The binder in this run covers a largely helical surface of 5-methylcytosine-specific restriction protein A from Rhizobiaceae, where leucines, alanines and prolines lie among charged side chains. It is a nanobody of 125 residues. Every structure here is computed, and every binding outcome is inferred from those structures rather than measured.

Target sequence: MRGPRIAGKGAEAAFHAEMMGLYDRFSALGFRPVLLRRFVLLNGGVAAAKELVFKPGTTGLERLLDAGKPELSMEALMLRPEYQPLFSEAELKEAAQRLANATRTRSRGRLQAQPSERK

Starting nanobody: QVQLVESGGGSVQAGGSLRLSCAASGKSLRAYLVGWFRQAPGKEREGVAALYDLFRLRYYADSVKGRFTVSLDNAKNTVYLQMNSLKPEDTALYYCAAREDLWRRWNNPEAYLYWGQGTQVTVSA

This is the structural model for those sequences.
């Protein structure tokens, strides 16, 4: 027995910390997602991710891809093995599809970009 | 379209190490989920490890965690499975597989579209 096994409560707290860190990452990219930060503070990072994964253009995925840091996206965080148990199959499917779509659009160079919407 | 070729299998005594390679032609593996599976005689194929390098996602079966490490050399378009502290129960035919989507479980072999032919690993007591 070893290696710390984060209980469900521990994984939720760790994911919350990651979501709080998104504000700093986006600030470094010139973004101020104040409403996202407030939503995470009020409702928790898991609840925020569950809602935002279904709202295209609200998570900054494309900007993180352009900055060479797609691993820091909310969608990539949701798919980490330690965090996957926090989400439903539908939520994980949506995160995975958003990652695939953003990657496909960037690698083909000719496809229409999905609309991005700033907050 | 991706073609996968495994190499690096062989025989080793318990406690030893091996590194398997999975070289790809066609598309860059950086934007694929690349999985390692193994099948021992009389057993079902099971997921061992997987990597999606672009998003720095890595997955490991509990039985290999801490002993095996998956990595990508993007310049060679090759995924590696470094296997340390090998045990006789690691003896199996090891396969490399790739898929584009992430929504099904990483260790579900039915989700993978492209497969190599396999490389044998034998660990003697």
């Amino acid at each position: 027995m070893r290696g710390p096994r984060i209980a469900g409560k521990g994984a939720e707290a760790a994911f919350h910390a990651e979501m709080m860190g998104l504000y700093d990452r986006f600030s470094a990219l010139g973004f101020r997602p104040v409403l996202l930060r407030r939503f995470v503070l009020l409702n928790g990072g898991v609840a925020a991710a569950k809602e935002l994964v279904f709202k295209p253009g609200t998570t900054g995925l494309e900007r993180l891809l352009d900055a060479g840091k797609p691993e820091l996206s909310m969608e990539a965080l949701m798919l980490r093995p330690e965090y996957q148990p926090l989400f439903s199959e539908a939520e994980l499917k949506e995160a995975a599809q958003r990652l695939a779509n953003a990657t496909r659009t960037r690698s083909r160079g000719r496809l229409q970009a999905q609309p991005s919407e700033r907050k | 379209q991706v073609q996968l070729v495994e190499s690096g299998g062989g025989s080793v005594q318990a406690g030893g190490s091996l590194r398997l390679s999975c070289a790809a032609s066609g598309k860059s593996l950086r934007a694929y989920l690349v999985g390692w599976f193994r099948q021992a005689p009389g057993k079902e194929r099971e997921g061992v490890a997987a990597l999606y390098d672009l998003f720095r996602l890595r997955y490991y079966a509990d039985s290999v965690k801490g002993r095996f490490t998956v990595s990508l050399d993007n310049a060679k378009n090759t995924v590696y499975l470094q296997m340390n502290s090998l045990k006789p129960e690691d003896t199996a035919l090891y396969y490399c597989a790739a898929r584009e989507d992430l929504w099904r479980r990483w260790n579900n072999p039915e989700a993978y579209l492209y497969w190599g032919q396999g490389t044998q690993v034998t660990v003697s007591a």

Residues are numbered sequentially along each chain, without an antibody numbering scheme. At the start, the nanobody's CDR2 loop lies against target residues including P70, E71, A76 and L79, while CDR3 reaches the target's L79, K93, A96 and R104. Each trial makes replacements in the best design so far, called the baseline, and is compared with it.

## Trial 1: L57 and Y59

With L57->V and Y59->L in CDR2, the target is predicted to be engaged far worse than by the baseline. L57 rests against the target's L79 and R80, while Y59 touches P81 and hydrogen-bonds to the backbone of L79. Valine has less reach and leucine lacks the hydroxyl, so either replacement could be responsible. The variant has no reliable placement on the target.

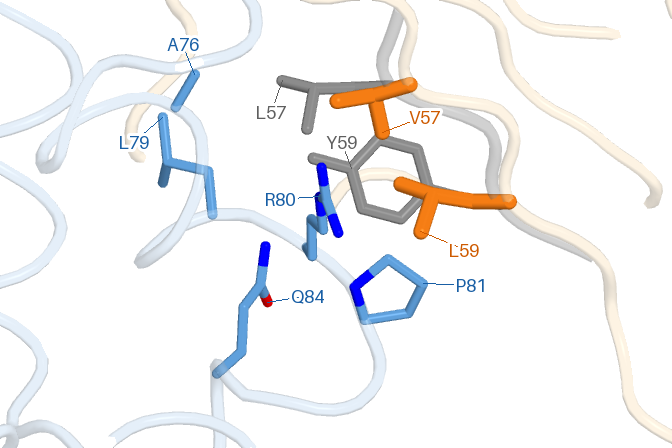
L57->V and Y59->L overlaid on the baseline pose, with old side chains gray, new ones orange, and target residues including L79, R80 and P81 blue. Throughout, dashed lines are the polar contacts of just the one model drawn; the text goes by what most predictions agree on, which may be fewer bonds.

## Trial 2: F55 and L57

It would seem that F55->Y with L57->I leaves predicted affinity far lower. F55, in CDR2, sits among the target's nonpolar P70, A76 and L99, where an added hydroxyl might lack a partner. Isoleucine also moves the branch at 57 closer to the backbone. No dependable pose emerges, and the two effects cannot be separated.

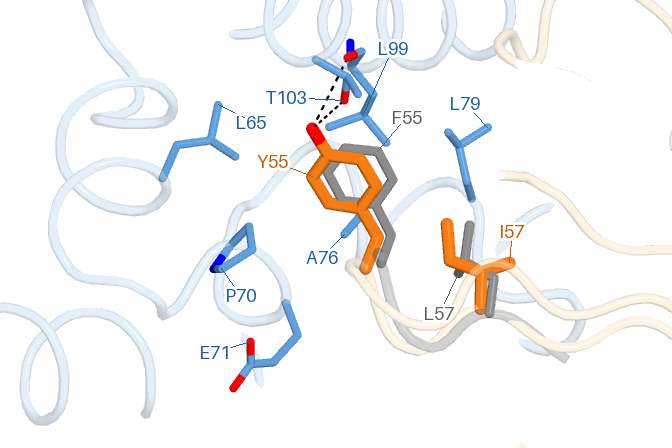
F55->Y and L57->I with target P70, A76, L79 and L99.

## Trial 3: L54 and R56

Computed affinity after L54->E and R56->G in CDR2 is sharply reduced. L54 leans on the target's P70 and T103, and R56 forms a salt bridge with E71. The new contacts are uncertain, but removing a positive charge and adding a negative one near a target glutamate is plausibly unfavorable.

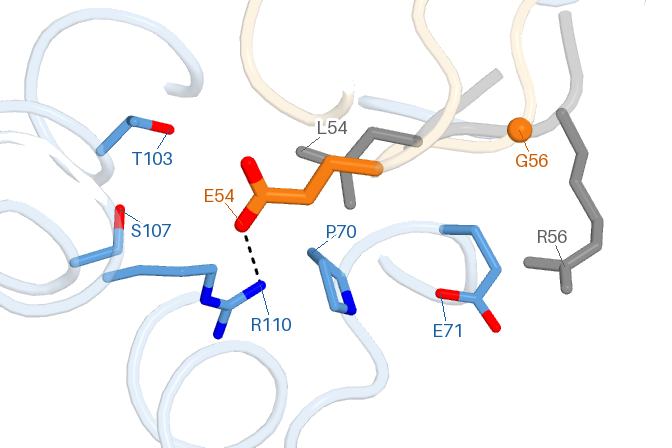
L54->E and R56->G with target P70, E71 and T103.

## Trial 4: F55 and L57

The F55->W, L57->V variant's modelled affinity falls steeply. Tryptophan may be too bulky for the space by the target's P70, A76 and L99, and valine may fall short of L79 and R80. Without a trustworthy pose, both remain guesses.

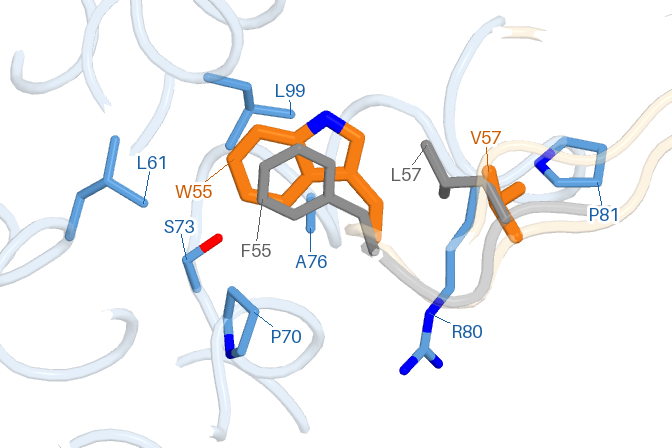
F55->W and L57->V overlaid on the baseline pose, with target P70, A76, R80 and L99.

## Trial 5: A31 and R56

Introduce A31->N in CDR1 and R56->K in CDR2, and you get an improvement in predicted binding. A31 only grazes the target's T103, and asparagine finds no lasting contact. Lysine still lies against the target's E71, though without arginine's salt bridge, and the bridge from binder E100 to target R104 also disappears. These contacts do not explain the gain. Both replacements enter the baseline.

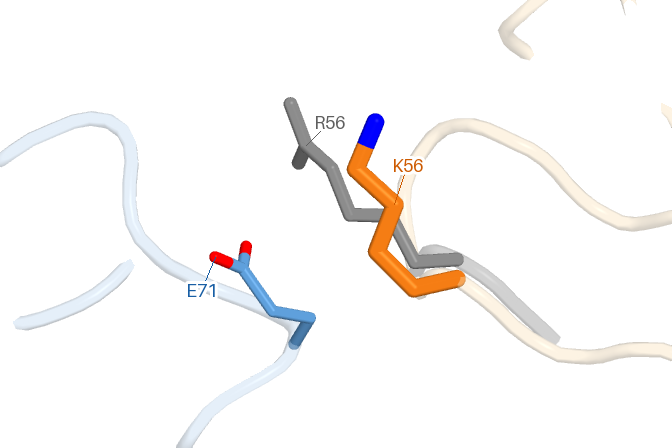
R56->K with target E71.

## Trial 6: L54 and L57

With L54->F and L57->P in place, the target is expected to be held far more weakly. The two leucines meet the target's P70, L79 and R80, whereas the variant cannot be placed with any certainty. Proline restricts the backbone and removes an amide hydrogen, which could distort CDR2, though the larger ring at 54 may also matter.

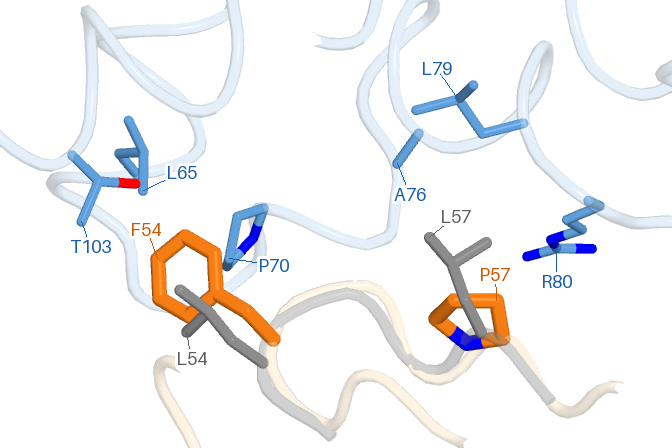
L54->F and L57->P overlaid on the baseline pose, with target P70, L79 and R80.

## Trial 7: Y59 and L102

Y59->W in CDR2 and L102->F in CDR3 appear to leave computed affinity much lower. Tryptophan lacks tyrosine's hydroxyl and probably cannot reproduce the hydrogen bond to the target's L79 backbone. Phenylalanine brings a ring to where L102 meets the target's L79 and A96. The pose is unresolved, and neither replacement can be blamed alone.

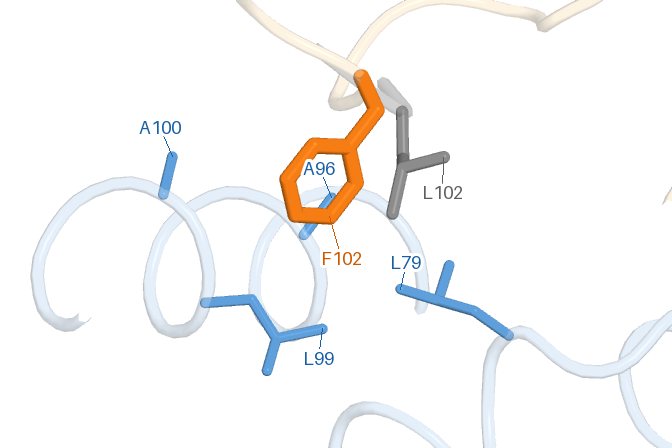
L102->F with target L79, A96, L99 and A100.

## Trial 8: L102 and R104

Predicted affinity after L102->Y and R104->L, both in the binder's CDR3, is improved. Tyrosine keeps the contacts with the target's L79 and A96. The arginine has no steady partner, but its leucine successor settles against the target's L92 and K93, plausibly suiting both the leucine and the lysine's hydrocarbon stem.

The pose shifts too: binder F55 gains the target's T103, and binder W103 leaves K93. The two replacements are carried forward together.

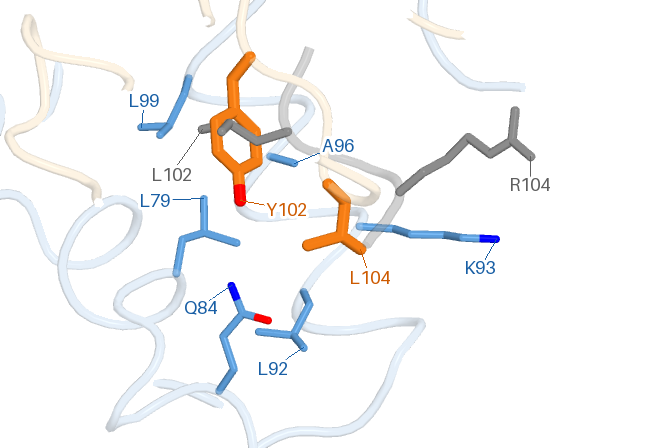
L102->Y and R104->L with target L79, L92, K93 and A96.

## Trial 9: Y59 and Y102

The Y59->I, Y102->F variant's expected affinity drops a long way. Isoleucine cannot make tyrosine's hydrogen bond to the target's L79, and the ring over L79 and A96 loses its hydroxyl. No clear binding arrangement remains. Y59 has now been replaced in three heavy losses, which suggests that it matters, although each involves a second replacement.

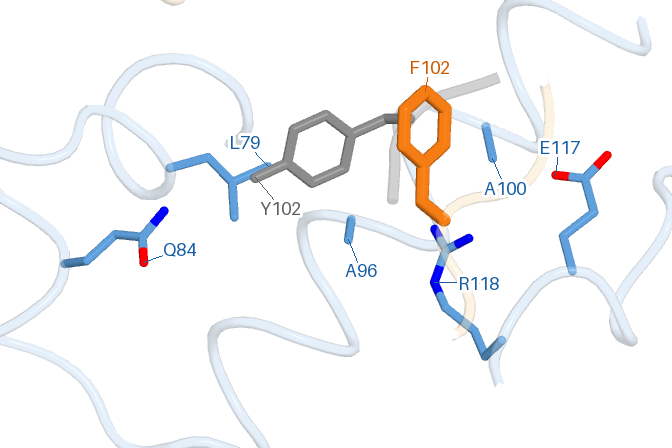
Y102->F overlaid on the baseline pose, with target L79, Q84 and A96.

## Trial 10: D101 and W103

Put D101->Y and W103->H into CDR3, and the result is a large decline in modelled binding. In the baseline, D101 forms a salt bridge with the target's R104. Tyrosine lies against the target's T103 and R104 but offers no charge, and neither residue at binder position 103 has a steady contact. The pose moves, and F55 loses the target's T103. The missing charge pair is a likely cause, though it is not isolated.

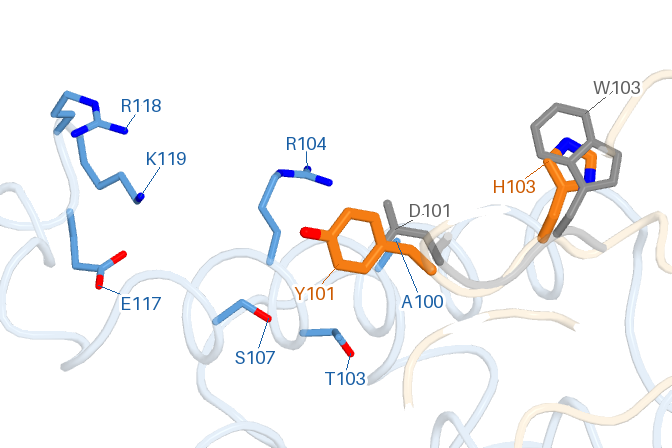
D101->Y and W103->H with target A100, T103 and R104.

## Trial 11: L54

With L54->S alone, the target is predicted to be engaged far worse. Leucine presses against the target's P70, while serine only brushes P70 and E71. A small polar side chain apparently cannot provide the nonpolar cover that suits this proline.

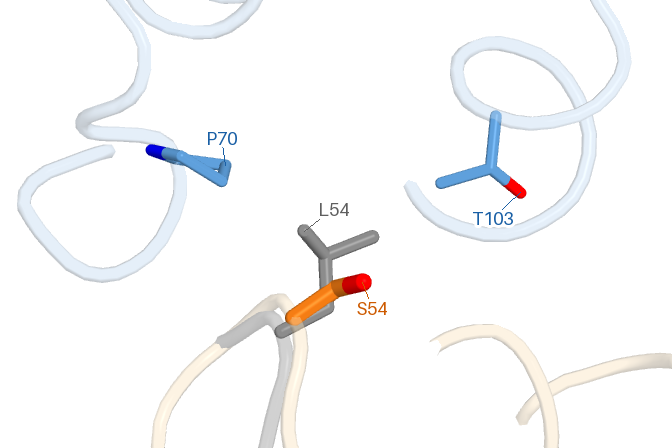
L54->S with target P70 and T103.

## Trial 12: F55

On its own, F55->W seems to leave computed affinity far lower. Phenylalanine nestles among the target's L65, P70, A76, L99 and T103, and with tryptophan no convincing pose is found. Both are aromatic, so size and shape probably decide the fit. This replacement could also be enough to account for trial 4.

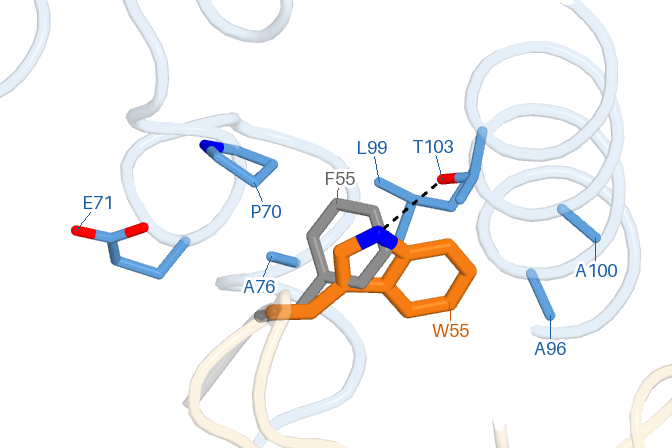
F55->W with target P70, A76, L99 and T103.

## Trial 13: Y52 and Y102

Expected affinity after Y52->S in CDR2 and Y102->D in CDR3 is greatly reduced. Y52 only skims the target's T103, whereas Y102 covers L79 and A96, a nonpolar patch where burying a carboxylate should be costly. Y52 might also support its loop, and the variant's placement is too uncertain to tell these explanations apart.

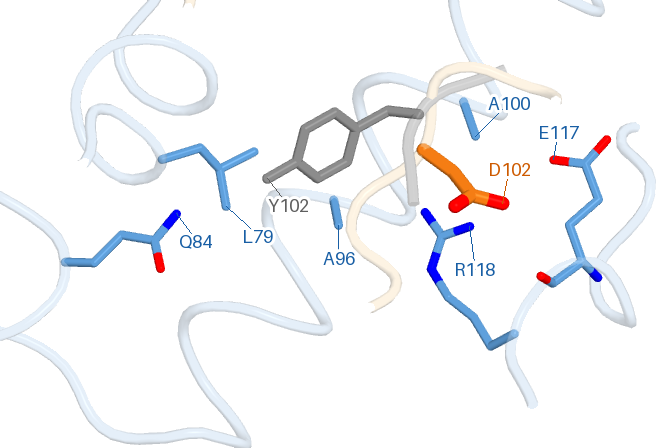
Y102->D overlaid on the baseline pose, with target L79, Q84 and A96.

## Trial 14: W103

The W103->Y variant's predicted affinity increases. Neither ring holds a steady contact with the target, but the neighboring Y102 now reaches the target's L99. The benefit may be indirect, with a smaller side chain letting CDR3 settle more closely. Y103 joins the baseline.

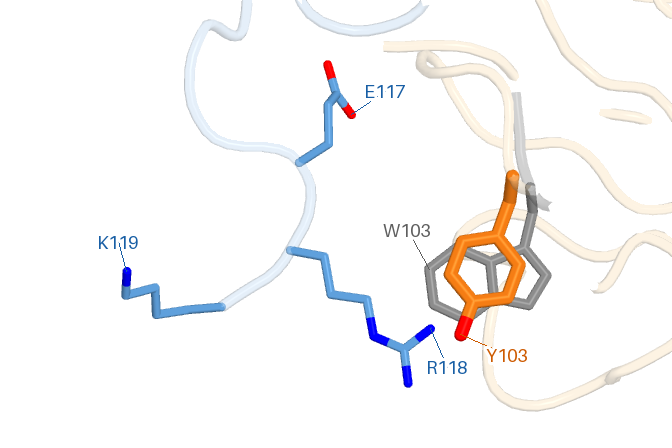
W103->Y with target E117, R118 and K119.

## Trial 15: Y102

Restore the original residue with Y102->L, and modelled binding declines. Tyrosine lies firmly on the target's L79, A96 and L99, which leucine hardly reaches. As the pose shifts, binder F55 loses the target's L65, and binder D101 loses both A100 and its salt bridge to R104. Tyrosine therefore seems to help seat both loops.

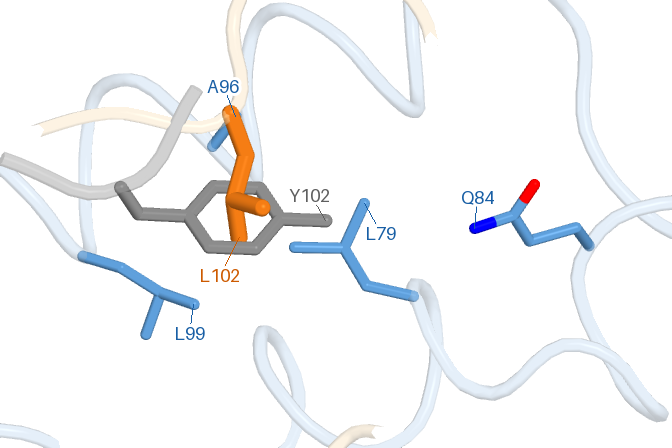
Y102->L with target L79, A96 and L99.

## Trial 16: Y112

With Y112->W in CDR3, the target is predicted to be engaged about as well as by the baseline. Neither side chain has a lasting target contact, which may be why the replacement is tolerated. Binder F55 loses the target's L65 at no evident cost. The baseline keeps Y112.

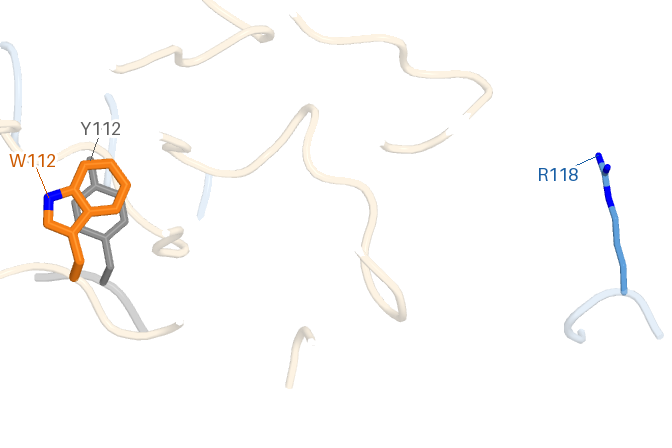
Y112->W with target R118.

## The final design and what the target wants

The best design comes from trial 14 and carries A31->N, R56->K, L102->Y, W103->Y and R104->L. It is predicted to bind far better than the starting nanobody, and its interface is modelled with confidence.

Final sequence: QVQLVESGGGSVQAGGSLRLSCAASGKSLRNYLVGWFRQAPGKEREGVAALYDLFKLRYYADSVKGRFTVSLDNAKNTVYLQMNSLKPEDTALYYCAAREDYYLRWNNPEAYLYWGQGTQVTVSA

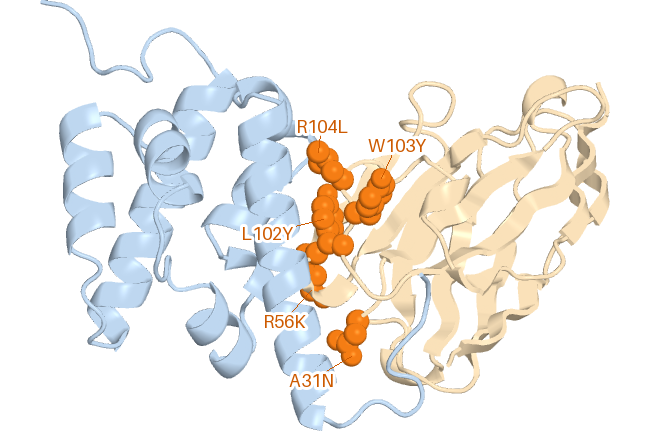
The final complex, with the target pale blue, the binder pale orange, and side chains that differ from the start as orange spheres.

In the binder's CDR2, the predictions favor closely fitted nonpolar side chains: leucine at 54 on the target's P70, and phenylalanine at 55 among P70, A76 and L99. Single replacements support both. Paired replacements suggest keeping L57 against the target's L79 and R80, and Y59 for its hydrogen bond to the L79 backbone, with lysine acceptable at 56 beside E71.

In CDR3, they favor tyrosine over leucine at 102, covering the target's L79, A96 and L99, and tyrosine over tryptophan at 103, apparently in a supporting role. Less directly, they point to aspartate at 101 opposite the target's R104, and leucine at binder position 104 against L92 and K93.

The clearest things to avoid are serine at 54 and tryptophan at 55. Acidic residues at 54 or 102, proline at 57, and loss of the Y59 hydroxyl or the D101 charge also accompany large predicted losses, though only in combination with other replacements.